The target is a multi-ubiquitin domain-containing protein from Hyphomicrobiales, possibly a single domain of it. The site centres on a strand and the loop that follows, with a short helix alongside, and it mixes acidic, aromatic and aliphatic side chains. The binder is a 119-residue nanobody (VHH).

Target sequence: MSRSSLPPVAALLDRGKTMAEKHESKLIINKKEYEWPQRVITGTEIKVLANSPADWVVNEIVPGPGGDPEISNDQKVDLDQQSEPKGIKRFTTRKATTSPGAA

Starting nanobody: EVQLVESGGGVVQPGGSLRLSCAASGSVGRILVMAWYRQAPGKQRELVALILNNGLTNSADSVKGRFTISRVNAKDTVYLQMNSLRPEDTALYYCYMVIPRRGGSRSYWGQGTLVTVSS

Backbone model:
Amino acid sequence: MSRSSLPPVAALLDRGKTMAEKHESKLIINKKEYEWPQRVITGTEIKVLANSPADWVVNEIVPGPGGDPEISNDQKVDLDQQSEPKGIKRFTTRKATTSPGAA
Amino acid sequence: EVQLVESGGGVVQPGGSLRLSCAASGSVGRILVMAWYRQAPGKQRELVALILNNGLTNSADSVKGRFTISRVNAKDTVYLQMNSLRPEDTALYYCYMVIPRRGGSRSYWGQGTLVTVSS
Repeated sequence: MSRSSLPPVAALLDRGKTMAEKHESKLIINKKEYEWPQRVITGTEIKVLANSPADWVVNEIVPGPGGDPEISNDQKVDLDQQSEPKGIKRFTTRKATTSPGAA
Repeated sequence: EVQLVESGGGVVQPGGSLRLSCAASGSVGRILVMAWYRQAPGKQRELVALILNNGLTNSADSVKGRFTISRVNAKDTVYLQMNSLRPEDTALYYCYMVIPRRGGSRSYWGQGTLVTVSS
């Protein structure tokens, strides 16, 4: 994408400054960095970004001694870098263990 | 290099309809997210709707029931069907796409297409 050579004012507005003025967020899934068009993402959306099957499990990697919490499909995660933990949030997706209903 | 080309903007009366389209050109592979943003004069840019590679969609509350996002993966194209347009929908509408790249993904923006709703 070519960069705006003309910085602008509000009227030139939206093209050359999109990275600085965008509402999109960044997150890391399975050690790869992704961009996301909203501040909030769900577990289902994380799996779609990572090209993971819908029945896989999402965990957020958090610092400290507690375990990494599971992010359910409809659970909303705020990707704001000011939220805890600070910085780009990190996630894993992995195949579920033995399905509770299967065998 | 990826270029996004929007079309379909114009002037319409309240209650009218428009359909926006945006096609990606260049070396695109699988496109993870396609979306439309808008920015009205004097306001911050806001997400209008998004659609994922698997067809799952999400829309801003202000447009739910009136705007429908869709995509045709074989053409690397996203559409926004805008019905029941209101003056507050007047804005510059931008196409946005997230495309896989080394180490994750990268976002791309179109130049915008103007929609004016006036009585």

Numbering runs sequentially along each chain and follows no antibody scheme. All structures are computed, and each verdict reflects a prediction about the interface, not a measured affinity.

At the start, the nanobody's CDR3 runs along the target strand at E33, Y34 and E35, and also reaches target E24. CDR1 lies against target Y34, W36 and P37, while CDR2 covers W36, Q38 and the helix residue V48. Framework residues add contacts at target P37 and Q38. Each variant is made from the best design so far, called the baseline, and compared with it. Mutations always refer to the nanobody.

## Variant 1: G104A

G104, in CDR3, only grazes target K32, E33 and Y34. With alanine here, the variant scores below the baseline and is dropped.

A104 rests against target E33, but the nanobody shifts on the target. Glycine allows backbone angles that other residues find costly, so the loop may need that freedom, or may lack room for even a methyl group.

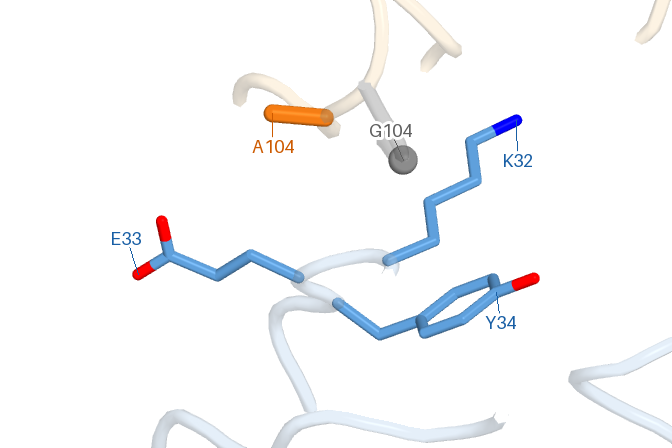
G104A beside target K32, E33 and Y34, with the old side chain in gray, the new one in orange and target residues in blue. Here and below, any dashes link polar atoms that lie close in one sampled model; the text follows the consensus of the predictions, so the two can differ.

## Variant 2: S107F

The CDR3 residue S107 hydrogen-bonds to target E24 and E35, and its backbone also bonds to E35. The phenylalanine variant underperforms badly in silico and is set aside.

No reliable pose emerges. A serine hydroxyl is a compact donor for nearby carboxylates. Phenylalanine removes that donor and probably crowds an acidic spot with a large nonpolar ring.

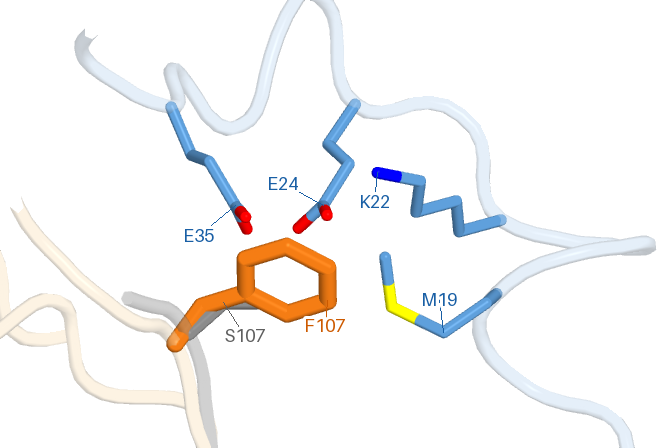
S107F laid onto the earlier design's pose, with target M19, K22, E24 and E35.

## Variant 3: L52N/G103R

In CDR2, L52 sits against target W36 and V48. In CDR3, G103 forms a main-chain hydrogen bond with target E33. Computed binding goes down sharply when both are replaced, and neither mutation is kept.

The complex cannot be modelled with confidence. Asparagine puts a polar amide on a hydrophobic patch, which is a plausible cause, but the arginine arrives with it and their effects cannot be separated.

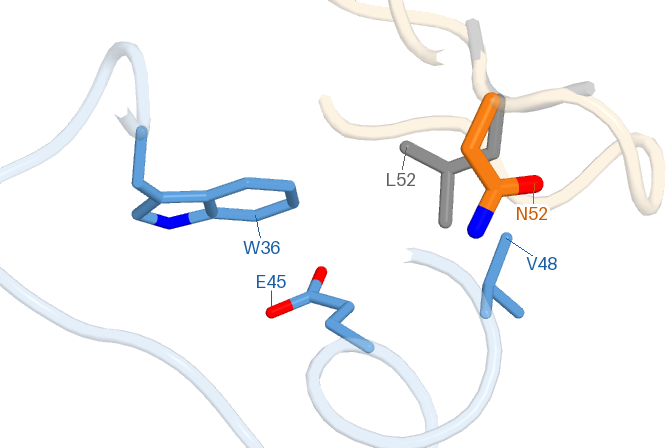
L52N laid onto the earlier design's pose, with target W36, E45 and V48.

## Variant 4: L32Y/L52I

L32, in CDR1, leans on target Y34, while L52 contacts target W36 and V48. This pair is far inferior by the score, so both leucines stay.

The prediction yields no dependable placement of the nanobody. Tyrosine may be too large beside target Y34, or isoleucine, which branches next to the backbone, may fit the patch poorly. Either mutation, or both, could be responsible.

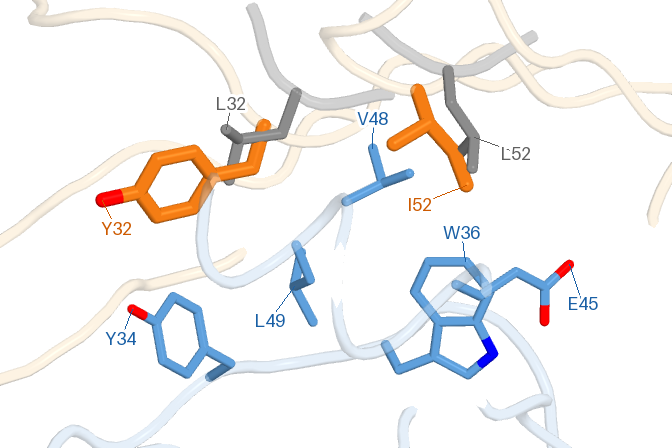
L32Y/L52I with target Y34, W36, E45, V48 and L49.

## Variant 5: S105Y

S105 lies in the stretch of CDR3 that follows the target strand. It shares a main-chain hydrogen bond with target E33, touches Y34 and bonds to the backbone of E35. Tyrosine here is expected to reduce affinity greatly and is not retained.

No convincing pose is found. Tyrosine also has a hydroxyl, but carries it at the far end of a ring, where it probably cannot substitute for one held close to the backbone.

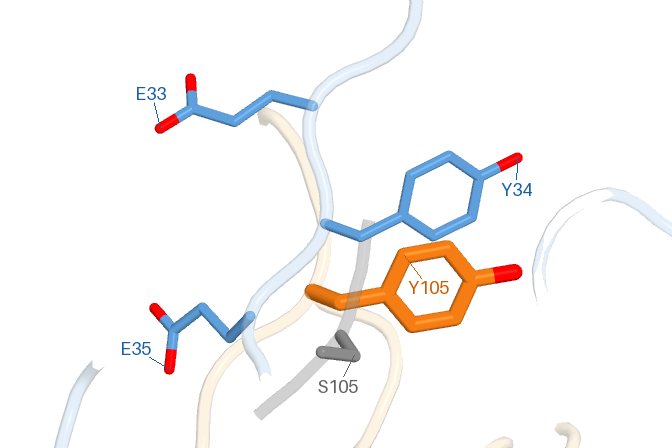
S105Y with target E33, Y34 and E35.

## Variant 6: R30Y/G103Y

R30, in CDR1, makes only a glancing contact with target N51, and G103 bonds through its backbone to target E33. The double tyrosine variant underperforms in silico, leaving the baseline unchanged.

Y30 still just brushes target N51 and Y103 keeps the main-chain bond, but the pose moves. Neither ring finds new packing. The contacts do not reveal which mutation causes the decline.

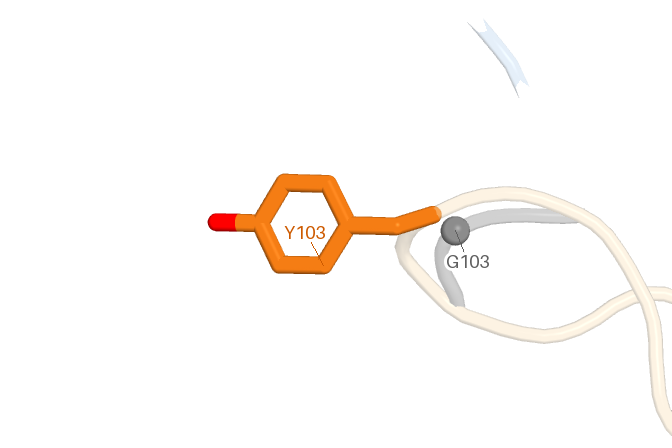
G103Y, with no target residue near enough to be drawn.

## Variant 7: G104D

Aspartate replaces the CDR3 glycine that skims target K32, E33 and Y34. The variant scores far below the baseline and is discarded.

Its position on the target is uncertain. Since alanine also does poorly, any side chain may strain this part of the loop. A negative charge near target E33 could explain why aspartate costs more.

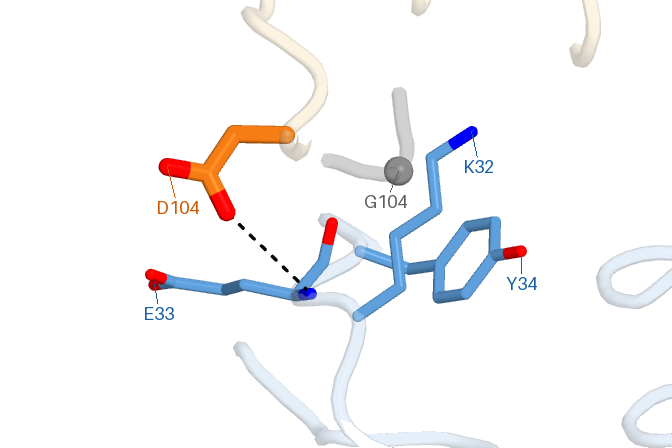
G104D with target K32, E33 and Y34.

## Variant 8: L52M/G103D

The mutations replace L52, which contacts target W36 and V48, and G103, whose backbone bonds to target E33. Computed binding goes up, and L52M/G103D becomes the baseline.

M52 holds on to target W36 and V48 and extends to E45 and L49 in the helix. D103 makes the same main-chain bond as glycine. Methionine is longer than leucine and unbranched, so it may fill the space between strand and helix better, although this pair alone cannot assign the credit.

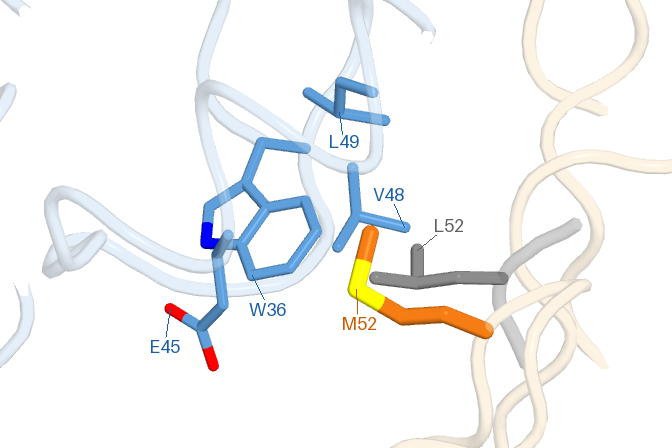
L52M with target W36, E45, V48 and L49.

## Variant 9: N53H

N53, next to M52 in CDR2, has only a faint contact with target V48. The histidine variant outperforms the baseline in silico, and N53H is carried forward.

H53 lies against target V48 and hydrogen-bonds to its backbone. Elsewhere, nanobody R45 loses its packing against target H23. The imidazole ring offers both a flat surface and a hydrogen-bonding nitrogen, which likely suits the end of a helix, where backbone carbonyls are often exposed.

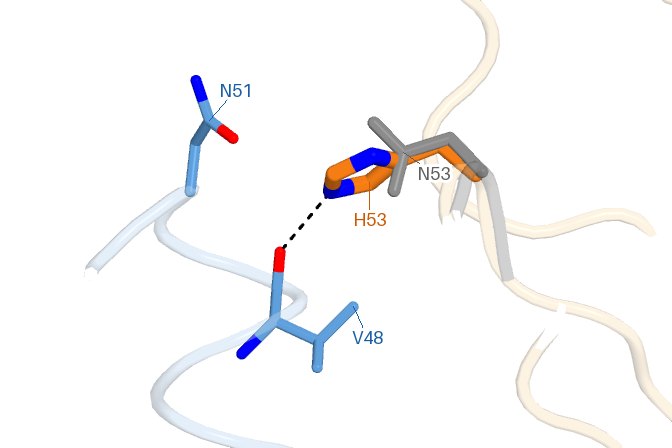
N53H with target V48 and N51.

## Variant 10: N54D/N58G

Both positions are in CDR2. N54 rests on target V48, and N58 lightly touches target Q38 and E45. The combination is inferior by the score and is not adopted.

D54 still contacts target V48, while G58 has no consistent partner. A charge beside a nonpolar side chain may be unfavorable, or glycine may loosen the backbone. The small contact changes do not settle the matter.

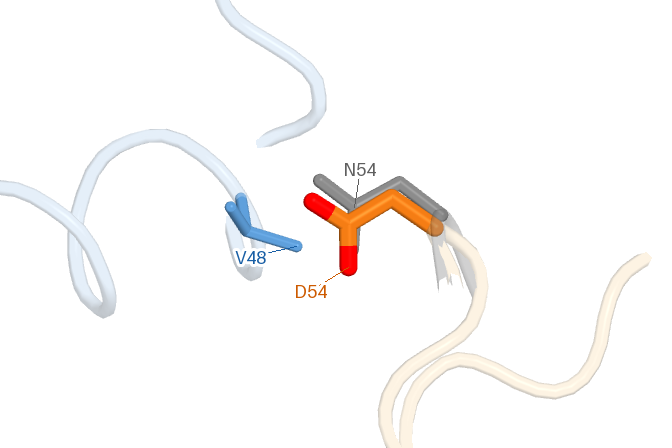
N54D with target V48.

## Variant 11: M52E

M52 spans target W36, E45, V48 and L49. Changing it to glutamate sends computed binding steeply down, so methionine remains.

The variant has no trustworthy pose. Glutamate is roughly as long as methionine, but it would bring a carboxylate into a mostly hydrophobic patch and close to target E45. The cost of burial and charge repulsion probably both contribute.

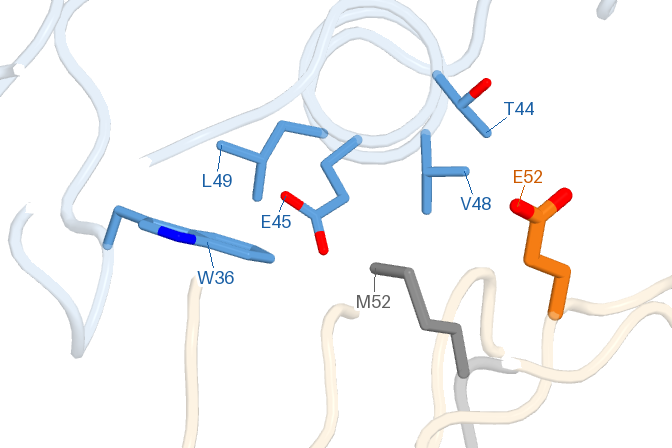
M52E with target W36, T44, E45, V48 and L49.

## Variant 12: L50M

In the current baseline, the CDR2 residue L50 lies across target W36, P37 and Q38. Methionine scores about level with it, and leucine is retained.

M50 touches the same residues, and nanobody L47 picks up a contact with target P37. Either nonpolar side chain seems to cover this surface adequately, and methionine's extra reach finds no new partner.

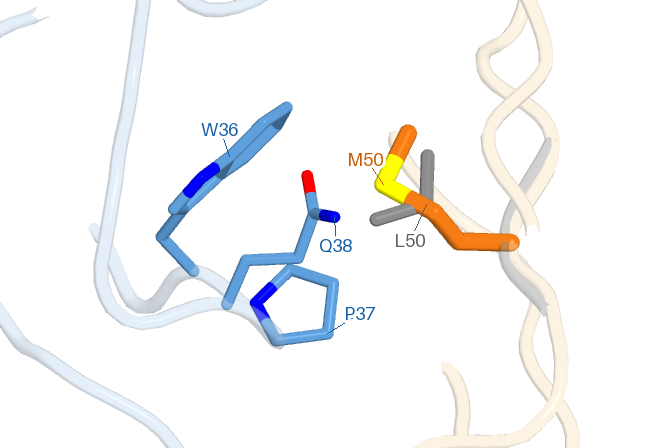
L50M with target W36, P37 and Q38, the old binder laid onto the new pose.

## Variant 13: M52L

This mutation restores the starting leucine in place of M52, which contacts target W36, E45, V48 and L49. D103 and H53 stay in place. The reversion is expected to reduce affinity and is dropped.

L52 reaches only target W36 and V48. The pose shifts, and nanobody L50 loses its contact with target W36. Because position 52 changes alone, this supports a benefit from methionine itself, most likely through its reach along the helix.

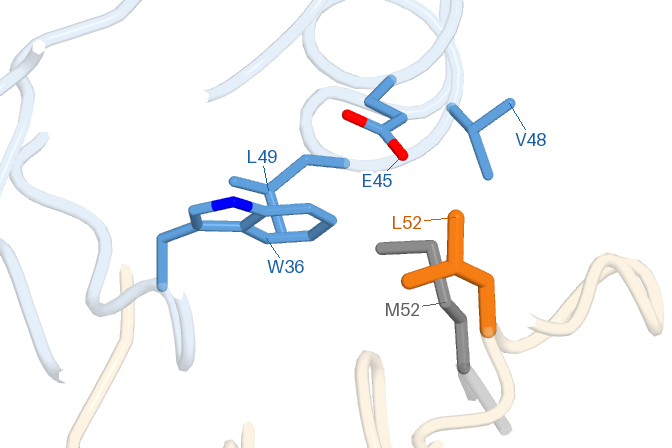
M52L with target W36, E45, V48 and L49.

## Variant 14: S105F

Phenylalanine replaces the CDR3 serine that touches target Y34 and bonds to the backbones of target E33 and E35. The variant falls far below the baseline in score, and serine stays.

F105 keeps the E33 bond and the Y34 contact but loses the bond to E35. The pose changes, pulling nanobody L50 off target P37 and Q38, and nanobody V98 off target E35. New framework contacts, from Y37 to the backbone of target H23 and from L92 to target L13, do not compensate. As with tyrosine, a ring seems too bulky for a position suited to a small hydrogen-bond donor.

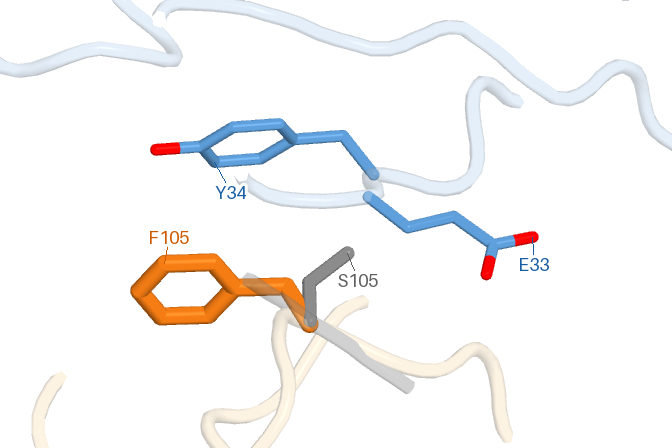
S105F with target E33 and Y34, the old binder laid onto the new pose.

## Variant 15: P100K

P100, in CDR3, has no persistent contact with the target. The lysine variant is superior by the score and takes over as the baseline.

K100 ends up near target K32, a pairing of like charges that would ordinarily be unfavorable, so the contacts do not explain the gain. Removing proline's backbone constraint might help CDR3 settle along the strand, but that is conjecture.

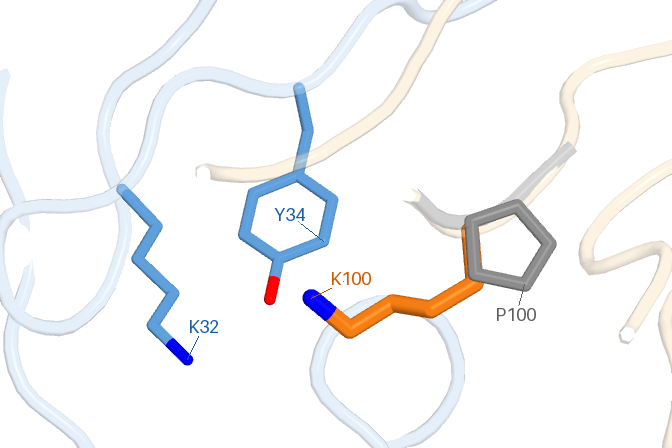
P100K with target K32 and Y34, the old binder laid onto the new pose.

## Variant 16: R106K

R106, in CDR3, only brushes target E35. Computed binding is essentially unchanged with lysine, and the baseline keeps arginine.

K106 is just as marginal a partner for target E35, while nanobody Y37 gains a contact with target H23. The swap preserves the positive charge, and neither side chain appears to do much at the interface.

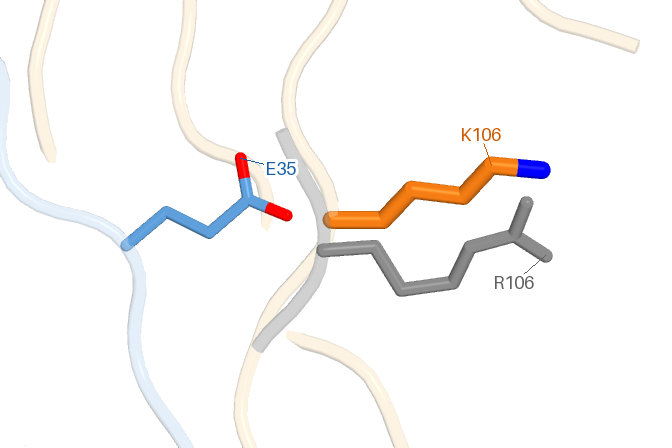
R106K with target E35.

## Variant 17: D103S

D103 meets the target through a main-chain hydrogen bond with E33. The serine variant performs about the same in silico, so aspartate stays.

S103 preserves that bond. The negative charge appears dispensable, which fits the view that methionine supplies most of the gain from L52M/G103D.

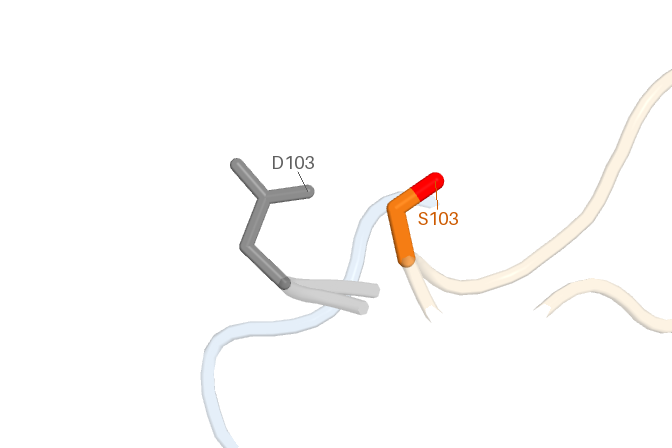
D103S, with no target residue near enough to be drawn.

## The resulting design

The best design overall carries L52M/N53H/P100K/G103D. It scores far above the starting nanobody, and its interface is predicted with confidence.

Final nanobody: EVQLVESGGGVVQPGGSLRLSCAASGSVGRILVMAWYRQAPGKQRELVALIMHNGLTNSADSVKGRFTISRVNAKDTVYLQMNSLRPEDTALYYCYMVIKRRDGSRSYWGQGTLVTVSS

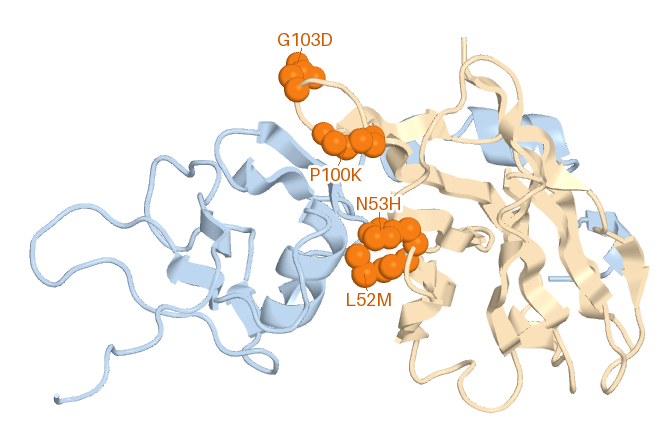
The whole final complex, with the target in pale blue, the binder in pale orange and side chains that differ from the start as orange spheres.

## What this target wants from a binder

Along the target strand from E33 to E35, the predictions favor a close-fitting CDR3 with glycine at 104 and serines at 105 and 107. The serines supply hydrogen bonds, and the glycine probably provides room or flexibility. Position 103 binds through its backbone and accepts aspartate or serine about equally. Arginine and lysine are similarly interchangeable at 106. Lysine is favored over proline at 100, for reasons that remain unclear.

At the patch formed by target W36, V48 and L49, the predictions favor a long, flexible, nonpolar side chain at nanobody position 52, with methionine the best of those tried. Histidine at 53 adds packing and a hydrogen bond at target V48, and either leucine or methionine serves at 50. Nanobody L32, V33, Y37, L47, Y96 and V98 complete the modelled packing from target Y34 to Q38, though none is varied on its own.

The changes to avoid, by these predictions, are aromatic rings at 105 or 107, alanine and especially aspartate at 104, and glutamate at 52.